# Side-chain swaps in a nanobody against a DUF732 protein

The starting design is a 116-residue nanobody (VHH), modelled with all three binding loops, CDR1 to CDR3, against a largely helical patch of its target, a DUF732 domain-containing protein from Mycobacteriaceae.

Target sequence: MDKIKMLMTILAGAGVALWTAGVATADDYMFLDEVRQKVGAPISAEHALKLGHVACDAIRDGVNSGLSFGSARAKADEAVGWAQQDMGLSMSMPDGMFLVEAAEHQLC

Starting design: QLQLVESGGGLVQAGGSMRLSCAASGSIRLKLVGWHRQAPGKQRELVAAILNGKADYDDSVKGRFTISRDNTKNTVYLQMNSLKVEDTAVYYCARTGLSLSTAYYWGQGTQVTVSS

Backbone model:
Amino acid sequence: MDKIKMLMTILAGAGVALWTAGVATADDYMFLDEVRQKVGAPISAEHALKLGHVACDAIRDGVNSGLSFGSARAKADEAVGWAQQDMGLSMSMPDGMFLVEAAEHQLC
Amino acid sequence: QLQLVESGGGLVQAGGSMRLSCAASGSIRLKLVGWHRQAPGKQRELVAAILNGKADYDDSVKGRFTISRDNTKNTVYLQMNSLKVEDTAVYYCARTGLSLSTAYYWGQGTQVTVSS
């Protein structure tokens, strides 16, 4: 019963399944919907959210360390590129950049 | 999505000052917010943008305009000093992309008219 922390089911395009990750927010659902529309290769909601938070963390860290906004974005693109490789995904560079854009728009 | 509502526009003499406000309906933490402007017959252009206290300005307004943020009010301000006739435009608050050339969504705009 309480092993499911999500208050709302993820949209069908995100491969909807209940998972034990933390409580999903409206921002999470908006981000996942944008990822489904813009990222060509299929990606699970779990992996997409992890990569989205990698992007947000890289943006915050870059801006707080004094990078220009463009350099902070480039660091986020790079961070997602490494993270998706570490996860064993085969995301193209354009797909990774689309995911970072979706995170910037909806999640961060 | 956040709602962004601009206010504070109007008529001002050249050399004068004006402060624009952009009230957000929710948190603007980690969200780049920018002021853009559009003069009649021209494309919208970025004026200034702010994220986490870091600001960036178009060269045409640097030294005259100051963008700031009040996190407790979820409001972004544009203080415009030493106004010139060429600053006349509709000013838009926007959720601006980190590339600064894009915006995800816009407020409705507020007219600023600088008379000579």

Residues are numbered sequentially along each chain, not by an antibody scheme. The structures and the effect of every swap are inferred by computation, not measured.

The target's Phe69 is surrounded by the binder's Leu32, Leu51, Lys54, Asp56, Leu98 and Leu100. Binder Leu30 rests against target Arg60 and Cys108, and binder Asn52 hydrogen-bonds to target Asn64. In CDR3, Arg95, Tyr104 and the backbone of Leu98 hydrogen-bond to target Glu104.

Each round makes a swap in the binder and compares the result with the template, the best design so far.

## Round 1: L51V

Problem: How should L51V rank against the template in predicted binding?

Solution: Far below it. Leu51 in CDR2 lies against target Val63 and Phe69, whereas the valine variant cannot be placed reliably. Valine is also hydrophobic, but may be too short to reach across this patch.

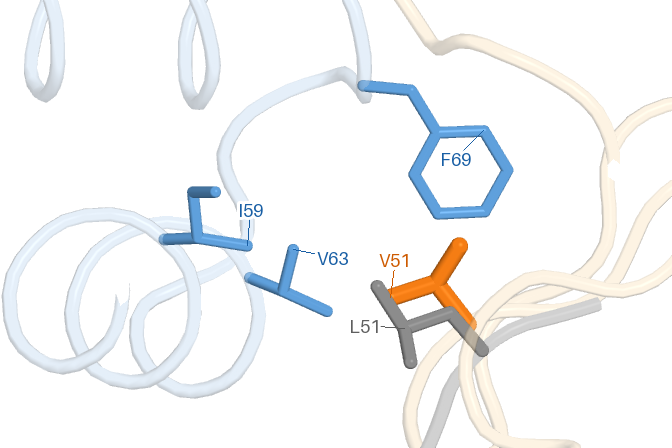
L51V laid onto the earlier design's pose, with the old side chain gray, the new one orange, and target Ile59, Val63 and Phe69 blue. In every panel, a dashed line is a polar contact in that particular model; the discussion ignores those that don't recur across predictions.

## Round 2: Y105F

Problem: Is Y105F expected to strengthen, weaken or preserve binding?

Solution: It weakens binding greatly, by this estimate. Tyr105 in CDR3 leans on target His105. Phenylalanine keeps the ring and drops only the hydroxyl, yet the binder's placement becomes uncertain. That contact does not explain so large a loss.

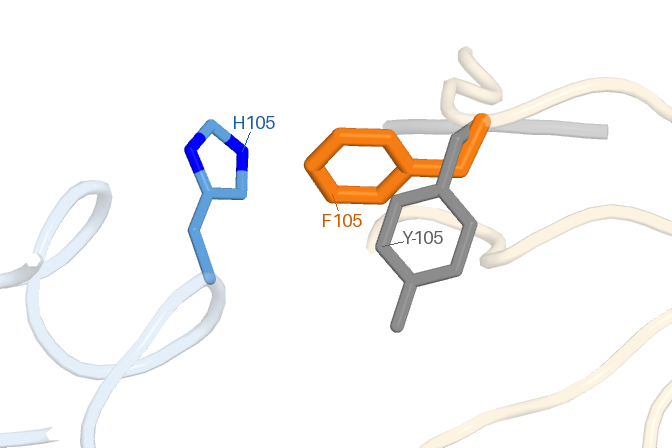
Y105F beside target His105.

## Round 3: I50L

Problem: Does I50L make the modelled binder stickier?

Solution: No, it is predicted to be far less sticky. Ile50 in CDR2 only grazes target Phe69, and the variant has no dependable fit. Moving the side chain's branch point may disturb how the binder supports this loop.

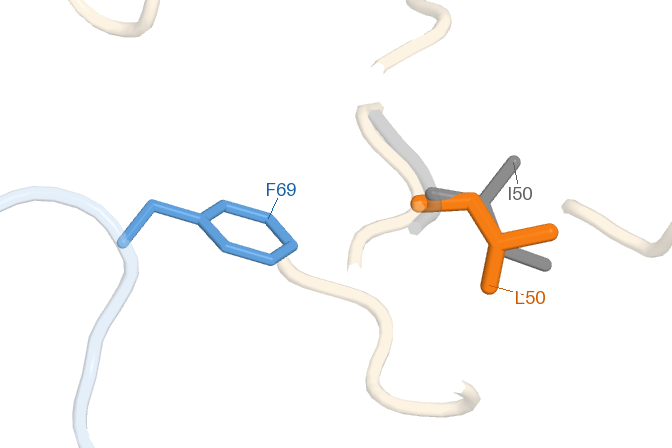
I50L laid onto the earlier design's pose, near target Phe69.

## Round 4: Y104Q

Problem: Where does Y104Q rank against the template in computed binding?

Solution: Far lower. Binder Tyr104 lies along target Glu101, Glu104 and His105, hydrogen-bonding to Glu104. With glutamine, no convincing complex emerges. An amide can also form hydrogen bonds, so the ring's breadth and reach probably matter.

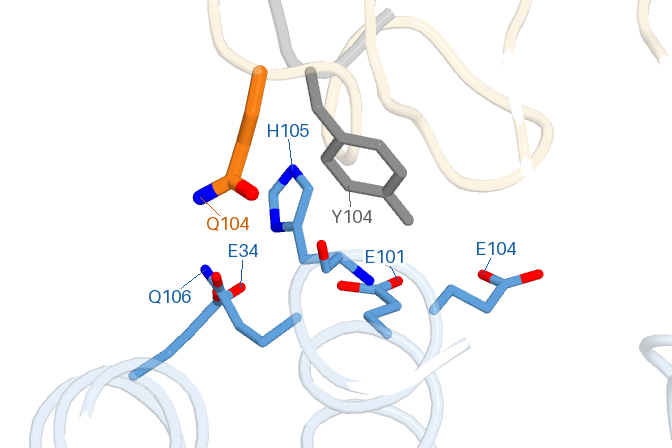
Y104Q with target Glu34, Glu101, Glu104, His105 and Gln106.

## Round 5: L98N

Problem: By the best estimate, does L98N strengthen, weaken or preserve binding?

Solution: Predicted binding weakens sharply. Leu98 in CDR3 nestles among target Ile59, Phe69, Arg73 and Glu104. The asparagine variant finds no clear position, plausibly because a small polar amide is costly to bury where leucine's hydrocarbon fits.

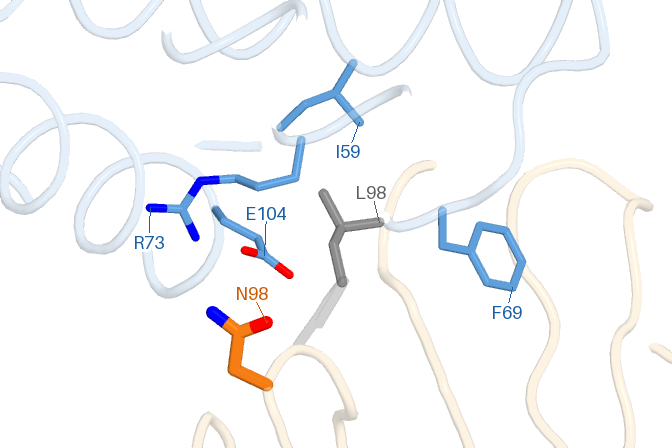
L98N laid onto the earlier design's pose, among target Ile59, Phe69, Arg73 and Glu104.

## Round 6: A49S

Problem: Is the binder predicted to be stickier with A49S?

Solution: No, much less sticky. Ala49 in CDR2 just brushes target Phe69, and with serine the docking is uncertain. A hydroxyl may be unwelcome beside this hydrophobic cluster, though such light contact hardly explains the size of the drop.

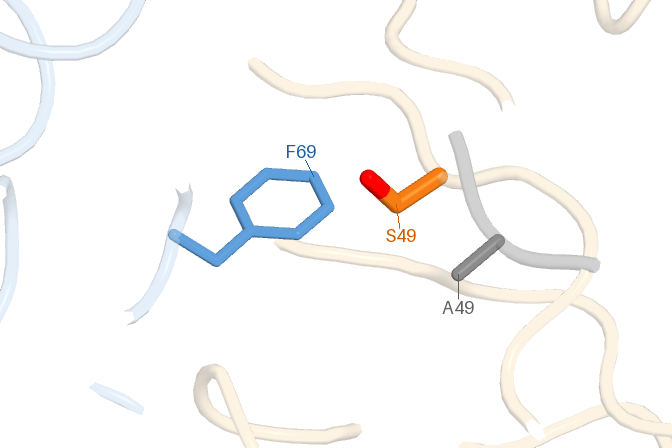
A49S near target Phe69.

## Round 7: G97F

Problem: How should G97F rank against the template?

Solution: Far below it in predicted binding. Gly97 in CDR3 makes marginal contact with target Glu104, and the variant cannot be positioned with confidence. A bulky ring may crowd the interface or reshape the loop.

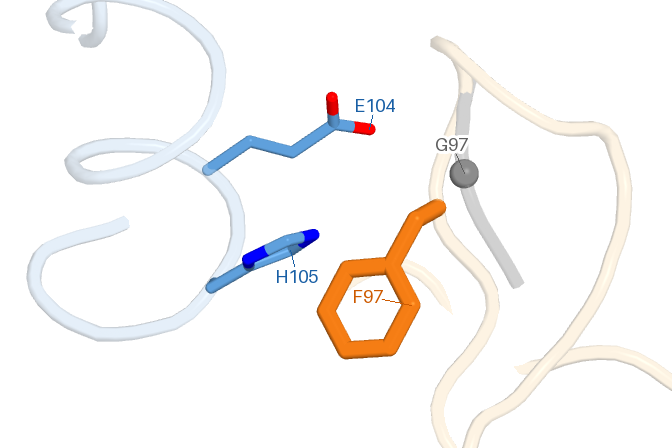
G97F with target Glu104 and His105.

## Round 8: Y105T

Problem: Does Y105T strengthen, weaken or preserve modelled binding?

Solution: It roughly preserves it, by this estimate, and the template stays unchanged. Binder Thr105 gives up tyrosine's contact with target His105 and finds no consistent partner. Meanwhile, binder Leu98 picks up target Ala72, and binder Leu100 leaves target Phe69. The ring thus seems dispensable. Threonine and tyrosine share a hydroxyl that phenylalanine lacks, but the contacts show no role for it.

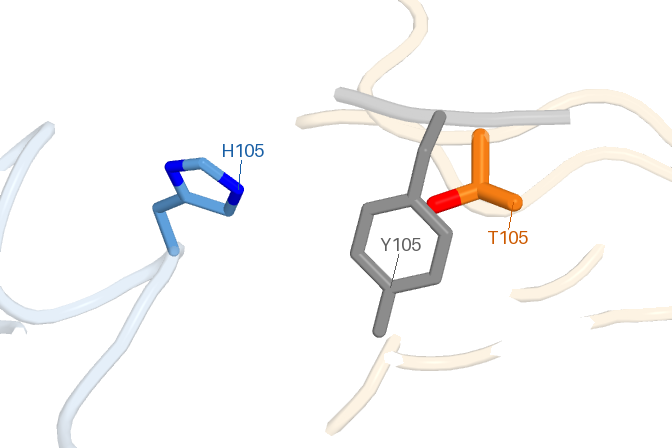
Y105T beside target His105.

## Round 9: L32W

Problem: Does L32W make the binder stickier?

Solution: No, far less sticky in the prediction. Leu32 in CDR1 presses against target Phe69, while the tryptophan variant has no trustworthy placement. Its large indole probably overfills a space shared with other binder side chains.

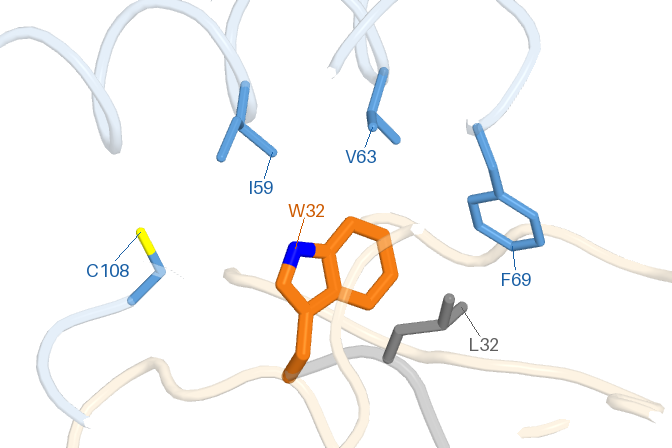
L32W with target Ile59, Val63, Phe69 and Cys108.

## Round 10: G97S

Problem: Where does G97S rank against the template in predicted binding?

Solution: Above it, and this variant becomes the template. Binder Ser97, like glycine, only skims target Glu104, so the contacts leave the gain unexplained. Serine may restrain a flexible loop while avoiding the bulk of phenylalanine.

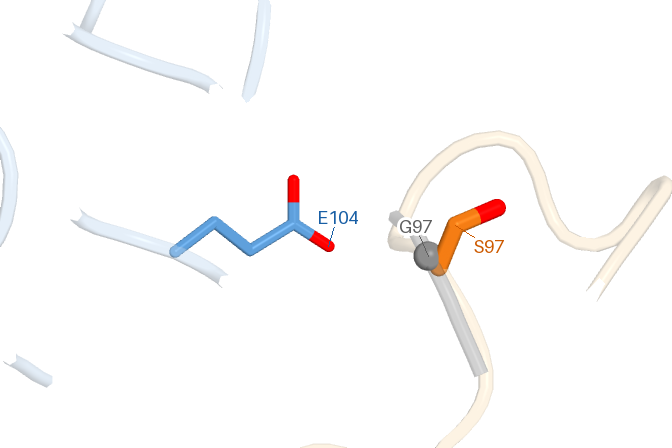
G97S near target Glu104.

## Round 11: A49M

Problem: Should A49M strengthen, weaken or preserve binding?

Solution: It weakens binding severely, by this estimate. Binder Ala49 sits at the fringe of target Phe69. Methionine could in principle extend toward that ring, but the complex becomes ill-defined, suggesting there is little room for a longer chain.

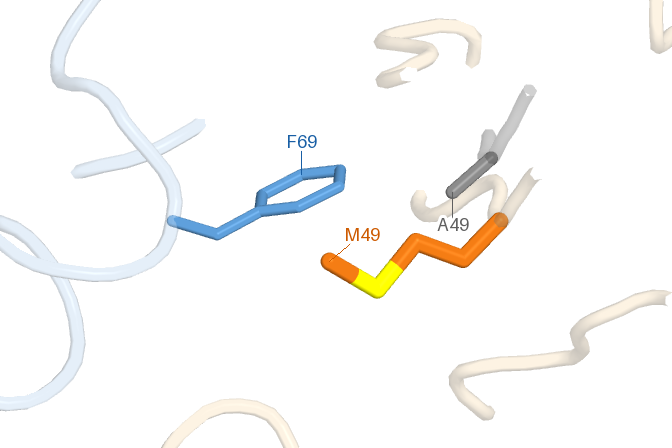
A49M near target Phe69.

## Round 12: K54L

Problem: Is the binder expected to be stickier with K54L?

Solution: No, less sticky. In the current template, Lys54 of CDR2 stretches along target Val63, Leu67, Ser68 and Phe69. Leucine keeps Val63 and Phe69 but loses the others, and a contact gained between binder Tyr105 and target His105 does not compensate. Lysine's long, flexible chain seems better able to follow this target loop.

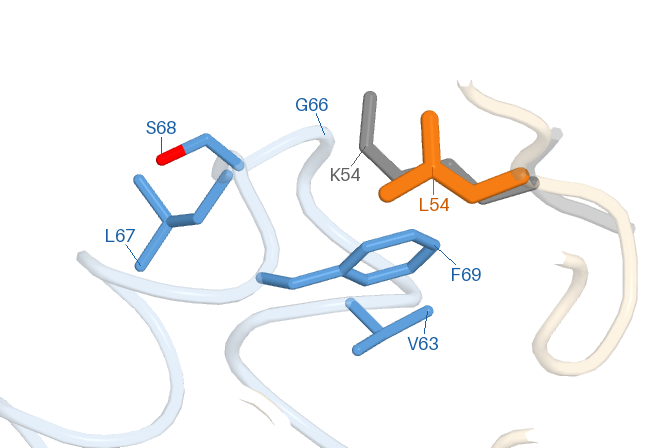
K54L with target Val63, Gly66, Leu67, Ser68 and Phe69.

## Round 13: L51V

Problem: How does L51V rank against the template that now carries Ser97?

Solution: Far below it again in predicted binding. Binder Leu51 still spans target Val63 and Phe69, and valine again leaves the docking unresolved. The repeat supports the idea that leucine's reach matters here.

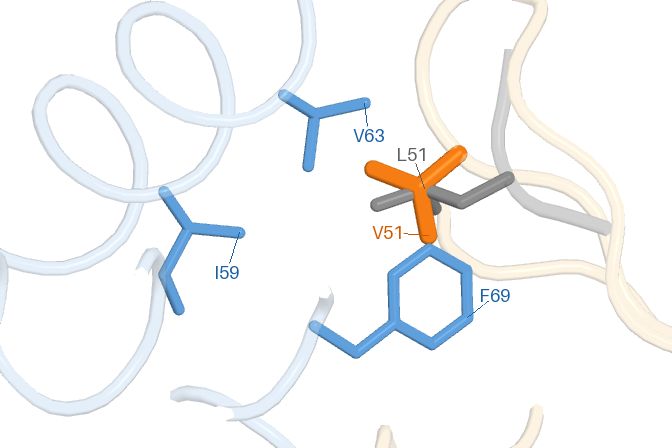
L51V with target Ile59, Val63 and Phe69.

## Round 14: A49F

Problem: Does A49F strengthen, weaken or preserve computed binding?

Solution: It weakens it greatly. Binder Ala49 scarcely meets target Phe69, and adding a ring yields no credible arrangement. Serine, methionine and phenylalanine differ in chemistry but are all larger than alanine, so limited space is the simplest inference.

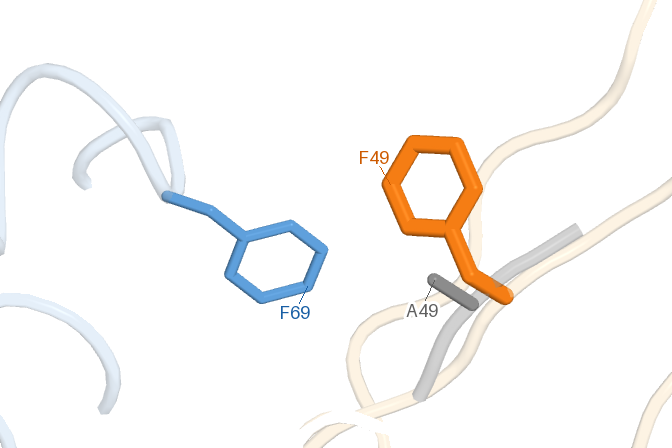
A49F near target Phe69.

## Round 15: L30V

Problem: Does L30V make the binder stickier?

Solution: No, it is predicted to be less sticky. Leu30 in CDR1 touches target Arg60 and Cys108, while valine retains only Cys108. The shorter side chain apparently falls short of the arginine, which likely accounts for the decline.

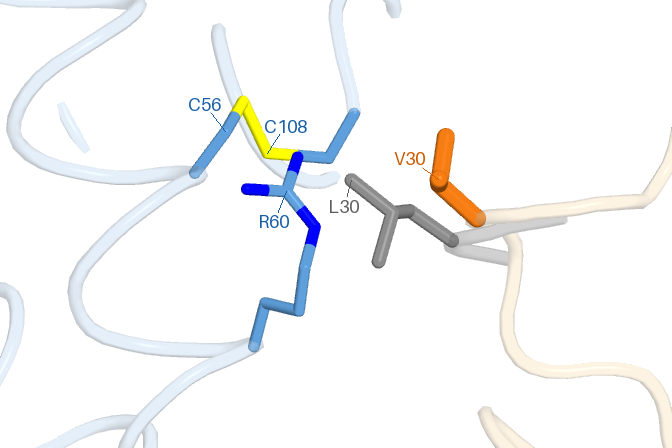
L30V with target Cys56, Arg60 and Cys108.

## Round 16: N52L

Problem: How should N52L rank against the template in predicted binding?

Solution: Above it, so Leu52 joins Ser97 in the template. This CDR2 position trades a hydrogen bond to target Asn64 for packing against target Arg60 and Val63. Water competes for surface hydrogen bonds, so covering valine and the hydrocarbon part of arginine may be worth more than the bond given up.

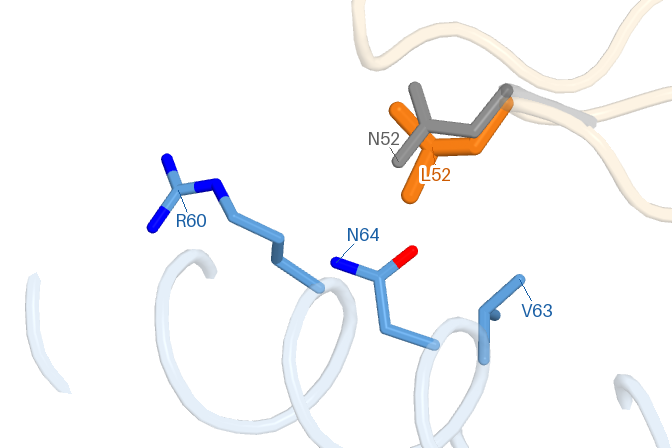
N52L with target Arg60, Val63 and Asn64.

## Round 17: L98G

Problem: Is L98G estimated to strengthen, weaken or preserve binding?

Solution: Predicted binding weakens drastically. Binder Leu98 fits against target Ile59, Phe69, Arg73 and Glu104, with backbone hydrogen bonds to target Gly70 and Glu104. Glycine could still offer those bonds, yet the variant has no reliable placement. A substantial side chain is probably needed to fill the site and steady the backbone.

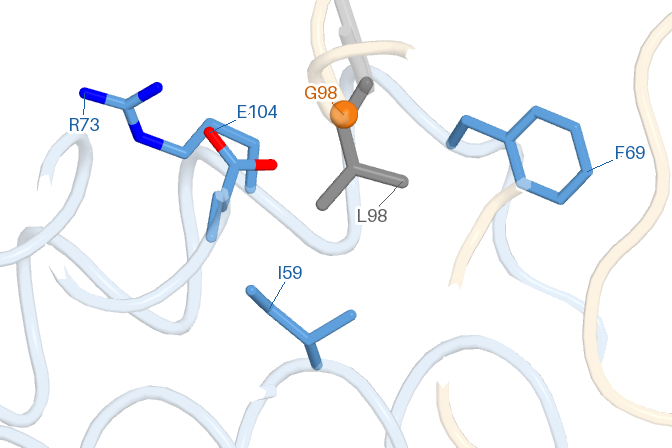
L98G among target Ile59, Phe69, Arg73 and Glu104.

## Round 18: L98Y

Problem: Does L98Y make the modelled binder stickier?

Solution: Yes, it is predicted to be stickier, and the swap is kept. Binder Tyr98 retains the backbone hydrogen bonds and the contacts with target Ile59, Arg73 and Glu104, but not Phe69. Binder Lys54 also loses target Ser68, and binder Asp56 loses target Phe69, so the contacts alone do not explain the gain. A broad ring may fill the site better than leucine, consistent with the poor showing of asparagine and glycine.

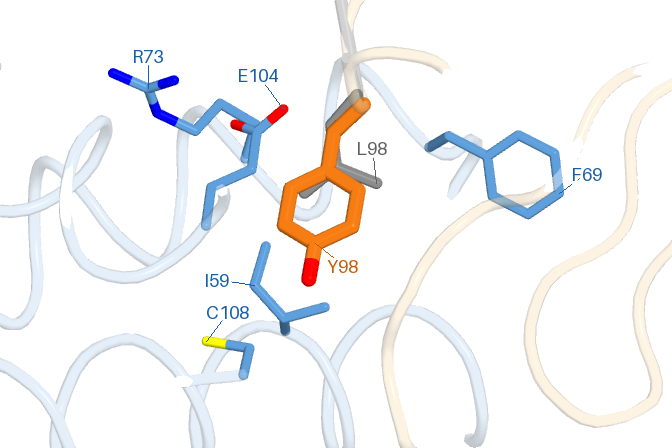
L98Y among target Ile59, Phe69, Arg73, Glu104 and Cys108.

## The final design: G97S+N52L+L98Y

The best design overall carries G97S+N52L+L98Y. It ranks far above the start in predicted binding, and its interface is modelled with confidence.

Final sequence: QLQLVESGGGLVQAGGSMRLSCAASGSIRLKLVGWHRQAPGKQRELVAAILLGKADYDDSVKGRFTISRDNTKNTVYLQMNSLKVEDTAVYYCARTSYSLSTAYYWGQGTQVTVSS

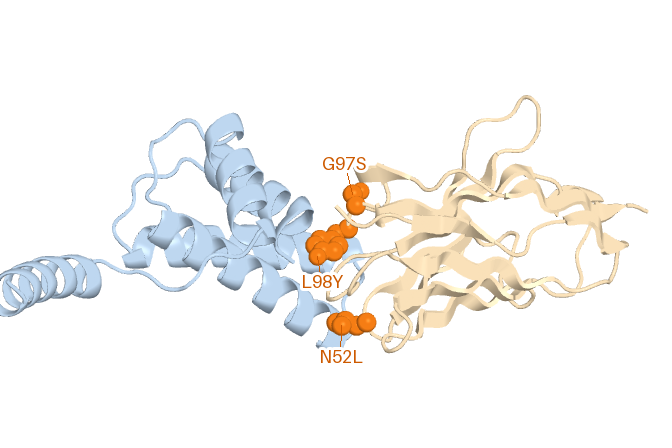
The whole final complex, with the target pale blue, the binder pale orange and the side chains changed by G97S+N52L+L98Y as orange spheres.

## What this target wants from a binder

The predictions favor closely fitted hydrophobic cover over target Arg60, Val63 and Phe69. Binder Leu32, Leu51, Lys54 and Leu100 surround Phe69, while binder Leu51, Leu52 and Lys54 cover Val63. Binder Leu30 and Leu52 meet Arg60, with Leu30 also touching target Cys56 and Cys108 and forming a backbone hydrogen bond to the latter. Reach appears to count: leucine outranks valine at binder positions 30 and 51, and lysine outranks leucine at 54.

In CDR3, they favor a large side chain at 98, with tyrosine the best tried, and a small serine at 97. Binder Arg95, Tyr104 and the backbone of Tyr98 hold target Glu104 through hydrogen bonds, and framework Gln1 bonds to target His105. Binder position 105 accepts tyrosine or threonine, but for unclear reasons not phenylalanine.

The binder changes to avoid, by these predictions, are enlarging Ala49, replacing Ile50 with leucine, putting bulky rings at 32 or 97, shrinking residue 98 and exchanging the ring of Tyr104 for glutamine.